Scientist: The target is bacterial large ribosomal subunit protein uL24: MKIRVGDNVIVRTGKDRGKSGVVSKIYIAQEKVLVEGVNAKIKHVKGRDGVPGDRTEIFVPIHISNVSVVDPKSGKPTRVGYLVDAKGAKTRVAKKSGQAITKAAAAKKEAPKKEASKKEVKKIKA

The starting antibody Fv, numbered sequentially along each chain, is: VH: EVQLQQSGAELVRAGSSVKMSCKASGYTFTSYGMNWVKQRPGQGLEWIGYIYPLYDLIKYNEKFKGKTTLTVDKSSSTAYMQLRSLTSEDSAVYFCARRSYSKSSFAFGYWGQGTTLTVSS VL: DIQMTQTTSSLSASLGDRVTISCRASQDIFSNLNWYQQKPDGTVSLLIYYASNLLSGVPSRFSGSGSGTDYSLTISNLEQEDIATYFCQQSFIFPWTFGGGTKLEIK

Colleague: Every structure and binding outcome here comes from prediction, not measurement.

Scientist: What happens in the first trial, with heavy Y32F and S102H?

Colleague: The variant is predicted to bind far more weakly. Both mutations remove hydroxyls that hydrogen-bond to target E57, a plausible cause, though the new pose is too uncertain to interpret.

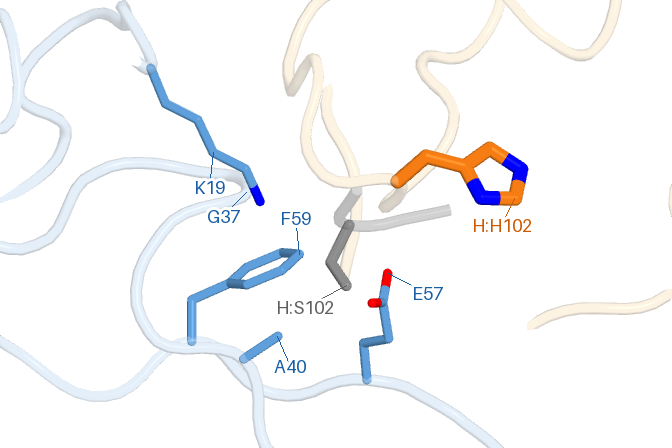
Heavy S102H is overlaid on the earlier pose near target K19 and E57, with the old side chain gray, the new orange and the target blue. The close-ups each come from a single predicted structure, whose polar contacts are dashed; the text counts only contacts that most of the models share.

Scientist: And heavy S102R with light I93L?

Colleague: The modelled interface improves, making this the baseline. Arginine loses serine's side-chain bond to target E57 and backbone bond to K19, but keeps the backbone bond to E57 and lies against I42, despite the nearby positive R55. Light L93 keeps isoleucine's contacts. The pose shifts and heavy R99 gains a salt bridge to target E36, which may contribute.

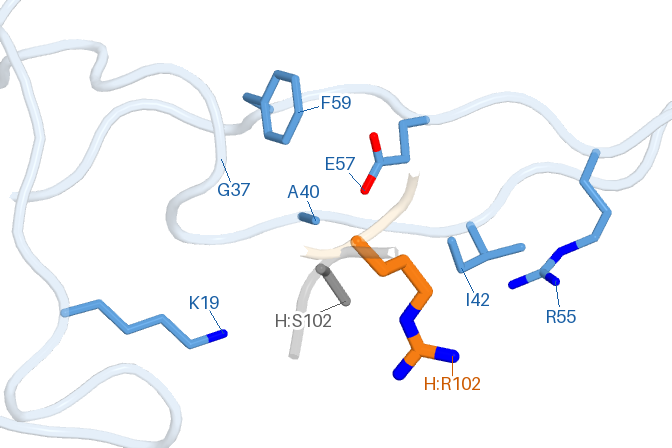
Heavy S102R is shown with target I42, R55 and E57.

Scientist: What about heavy Y32R and K103G with light F30Y?

Colleague: Together they are computed to be favorable and carry forward. In CDR-H1, R32 replaces a marginal contact with a salt bridge to target E57, a bond to its backbone and packing against F59. That may outweigh heavy R99 losing its bridge to target E36. The other two positions keep similar contacts.

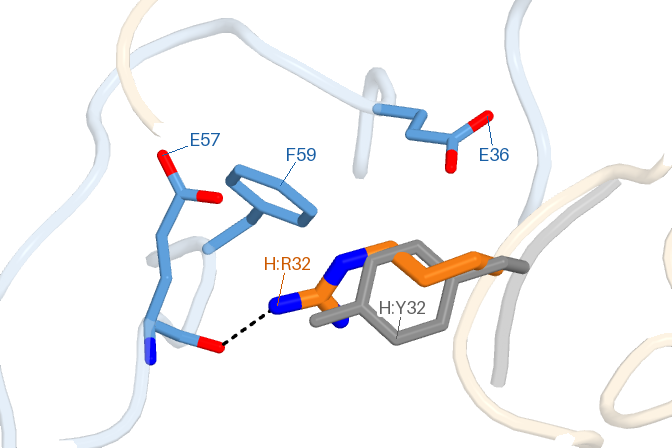
Heavy Y32R is shown with target E36, E57 and F59.

Scientist: How do heavy G33N and Y52T fare with light F94L?

Colleague: Predicted binding is essentially unchanged, so the baseline stays. Heavy N33 adds a hydrogen bond to target E36 and light L94 reaches target V22, but heavy T52 loses tyrosine's packing against target S24 and E36. Gains and losses may cancel.

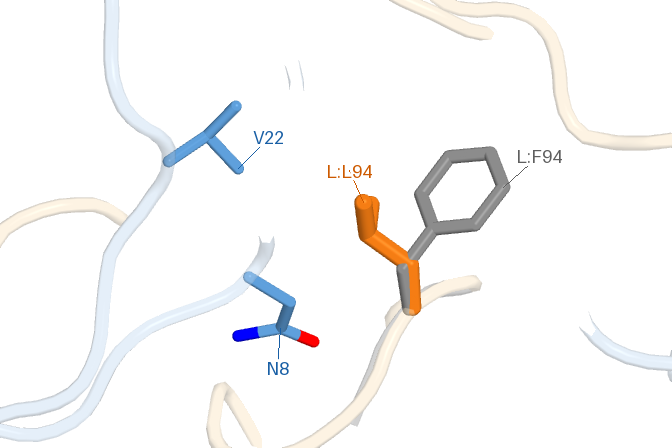
Light F94L is shown near target N8 and V22, with the old binder overlaid on the new pose.

Scientist: And heavy F106I with light Y50W?

Colleague: The modelled interface deteriorates sharply. Isoleucine loses the ring's contact with target V22. Tryptophan still covers target G18 and K19 but lacks tyrosine's hydrogen bond to the R17 backbone. Either loss could matter.

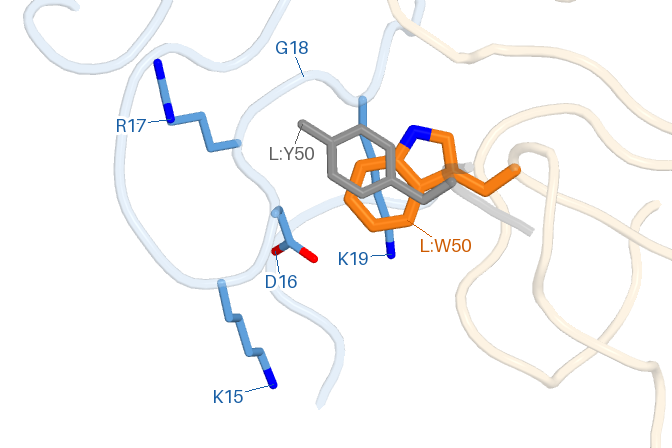
Light Y50W is shown with target R17, G18 and K19.

Scientist: What do heavy S105Q and light N32R do?

Colleague: They are computed to be strongly unfavorable, leaving no reliable pose. Heavy S105 bonds to the target backbone at S20 and E36, and light N32 at G18 and S20. Longer side chains probably fit poorly so near the backbone.

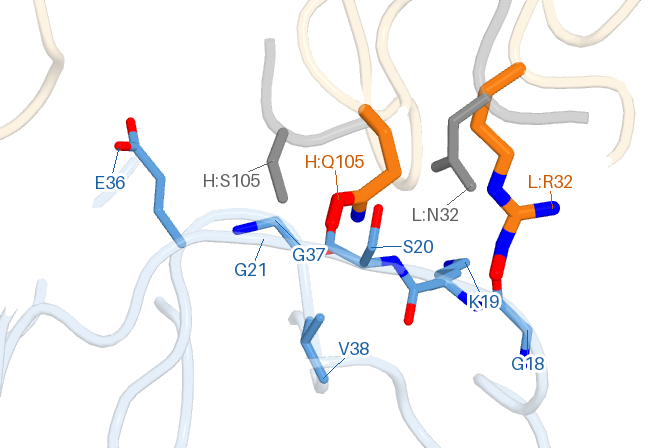
Heavy S105Q and light N32R are shown with target G18, S20 and E36.

Scientist: What about heavy S31N and F108L?

Colleague: This variant is predicted to bind more tightly and becomes the baseline. Heavy position 31 still only grazes target E36, and 108 makes no lasting contact, so their own contacts don't explain it. The effect may be indirect: heavy Y50 gains a hydrogen bond to target E36, and heavy Y101 meets target I42.

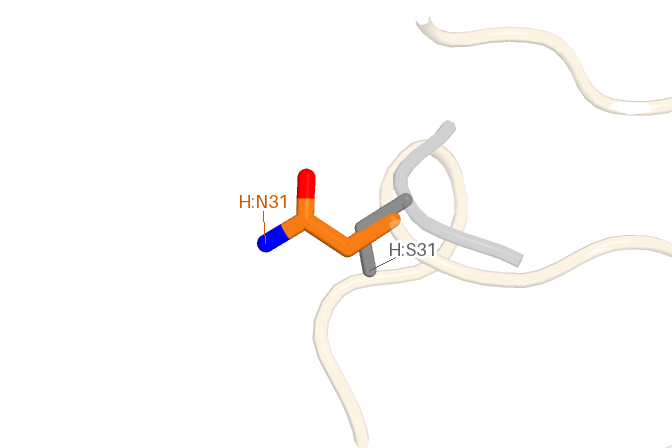
Heavy S31N is shown with no target residue close enough to draw.

Scientist: And light Y30V with L93N?

Colleague: That is expected to be a much weaker binder, with uncertain placement. In the baseline, light Y30 rests against target I10 and P77, and light L93 against target G75. A shorter valine and a polar asparagine may cover this nonpolar patch poorly.

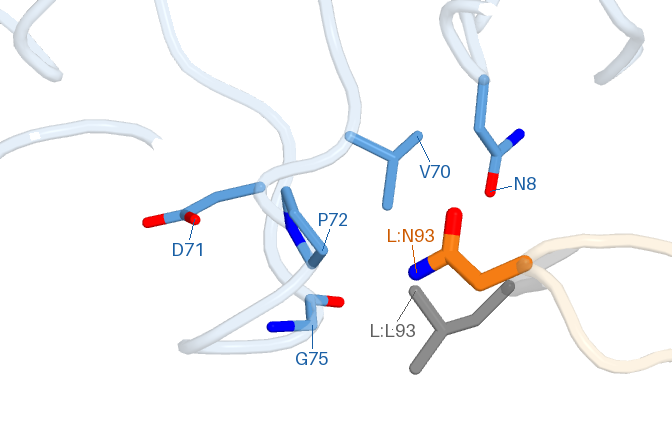
Light L93N is overlaid on the earlier pose near target V70 and G75.

Scientist: How does the trial of heavy A107S and light S31N go?

Colleague: Predicted binding is far weaker. Neither position contacts the target steadily, before or after, so the cause is unclear. The pose does shift, costing heavy R99 its salt bridge to target E57 and its packing against G37 and F59.

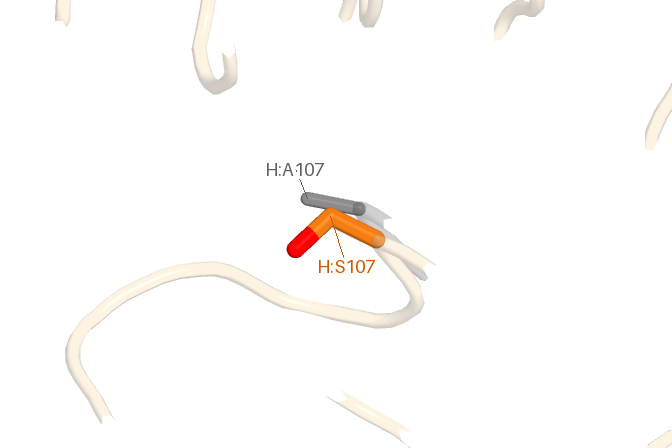
Heavy A107S is shown with no target residue within drawing range.

Scientist: What about heavy Y101N and F106S, both in CDR-H3?

Colleague: The modelled interface deteriorates. Asparagine gives up tyrosine's packing against target I42 and E57 and its hydrogen bond to R55, while serine loses target V22. Small polar groups apparently cannot span the gaps these rings fill.

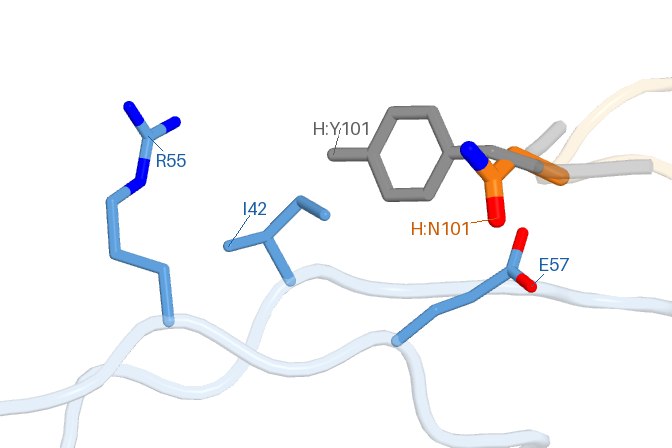
Heavy Y101N is shown with target I42, R55 and E57.

Scientist: And heavy R32H with light N32H?

Colleague: The pair is computed to be unfavorable. Light H32 preserves asparagine's contacts, whereas heavy H32 loses target F59 and the bond to the E57 backbone. That points toward arginine's reach, although the trial doesn't isolate it.

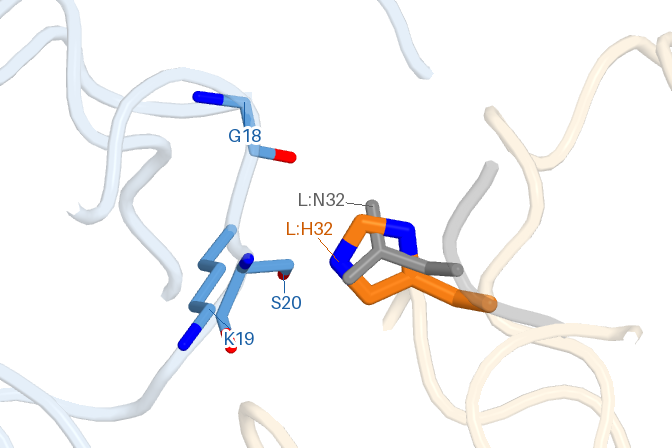
Light N32H is shown with target G18, K19 and S20.

Scientist: What follows from heavy D56R and S105D?

Colleague: The Fv is predicted to bind far more weakly, and cannot be placed reliably. Judging from the baseline, arginine would approach target K108 and K109, while aspartate would replace a backbone-bonding hydroxyl beside target E36. Both could introduce charge repulsion.

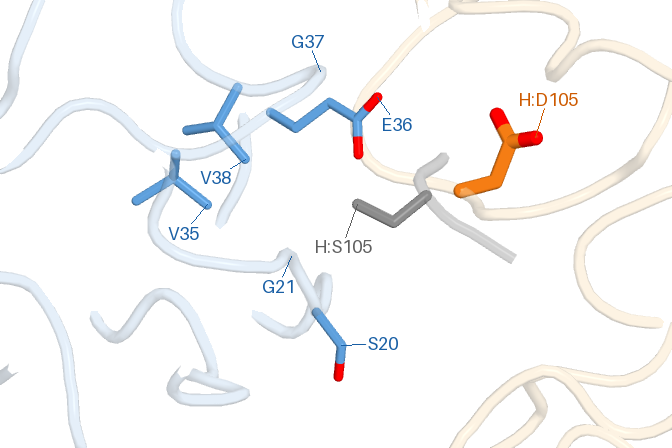
Heavy S105D is shown with target S20, E36 and G37.

Scientist: How about heavy R32N, Y55P and D56E?

Colleague: A weaker binder is expected. Heavy N32 only brushes target E57 and loses F59. In CDR-H2, proline gives up tyrosine's packing against target S24, K25 and L34, and glutamate finds no steady partner. New contacts from heavy L57 apparently don't compensate.

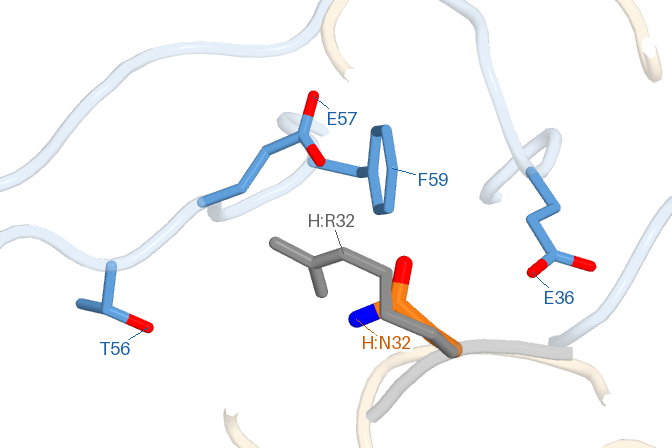
Heavy R32N is shown with target E36, E57 and F59.

Scientist: And heavy L57K and Y101W with light Y30L?

Colleague: The modelled interface deteriorates greatly, with no dependable pose. Tryptophan removes the hydroxyl that likely bonds to target R55, leucine replaces the ring against target I10 and P77, and lysine brings charge near target V5 and V22. Any could contribute.

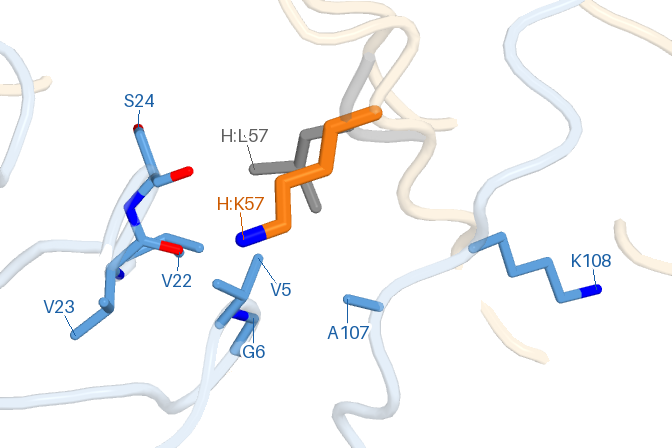
Heavy L57K is overlaid on the earlier pose near target V5, V22 and K108.

Scientist: What do heavy R32K, G33N and R102W give?

Colleague: They are computed to be highly unfavorable, and the new contacts are uncertain. G33N appeared earlier in a neutral combination, so suspicion falls on replacing the arginines beside target E57. Lysine keeps the charge but offers fewer hydrogen bonds, and tryptophan may be too rigid and bulky.

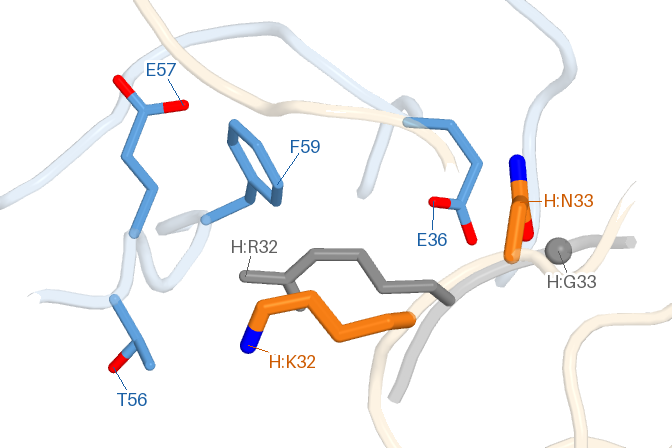
Heavy R32K and G33N are shown with target E36, E57 and F59.

Scientist: And heavy Y52H with light F92S?

Colleague: Much weaker binding is predicted. Histidine loses tyrosine's packing against target S24 and E36. Serine loses the ring's contacts with target I10, V70 and P77, along with backbone bonds to N8 and S20, suggesting that the ring helps hold CDR-L3 in place.

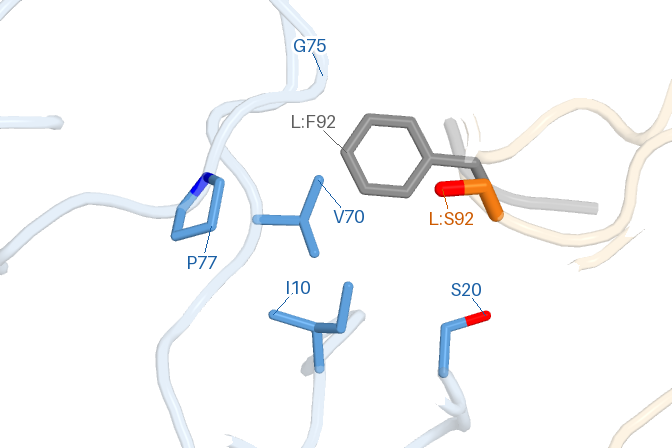
Light F92S is shown with target I10, S20, V70 and P77.

Scientist: Which design is best overall?

Colleague: The one with heavy S31N, Y32R, S102R, K103G and F108L plus light F30Y and I93L, predicted to bind far more tightly than the start: VH: EVQLQQSGAELVRAGSSVKMSCKASGYTFTNRGMNWVKQRPGQGLEWIGYIYPLYDLIKYNEKFKGKTTLTVDKSSSTAYMQLRSLTSEDSAVYFCARRSYRGSSFALGYWGQGTTLTVSS VL: DIQMTQTTSSLSASLGDRVTISCRASQDIYSNLNWYQQKPDGTVSLLIYYASNLLSGVPSRFSGSGSGTDYSLTISNLEQEDIATYFCQQSFLFPWTFGGGTKLEIK

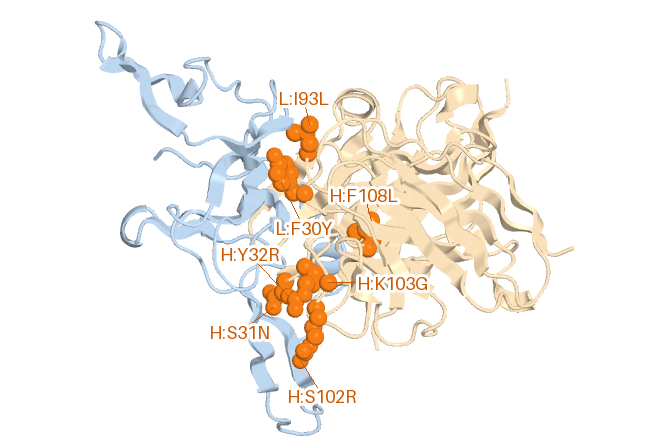
The final complex shows the target in pale blue, the binder in pale orange and the mutated side chains as orange spheres.

Scientist: So what does this target want from a binder?

Colleague: The mutations come in groups, so individual preferences are inferences. Around target E36, E57 and F59, the predictions favor arginines at heavy 32, 99 and 102, which combine reach, positive charge and hydrogen bonding. They favor aromatic rings at light 30 and 92 over target I10 and P77, at heavy 55 against target K25 and L34, and at heavy 106 against target V22. Tyrosines suit heavy 101 and light 50, where they both pack and hydrogen-bond, while compact, neutral polar residues suit heavy 105 and light 32 beside the target backbone.

The predictions argue against shrinking those rings, replacing heavy R32, or putting long or charged side chains at heavy 105 and light 32.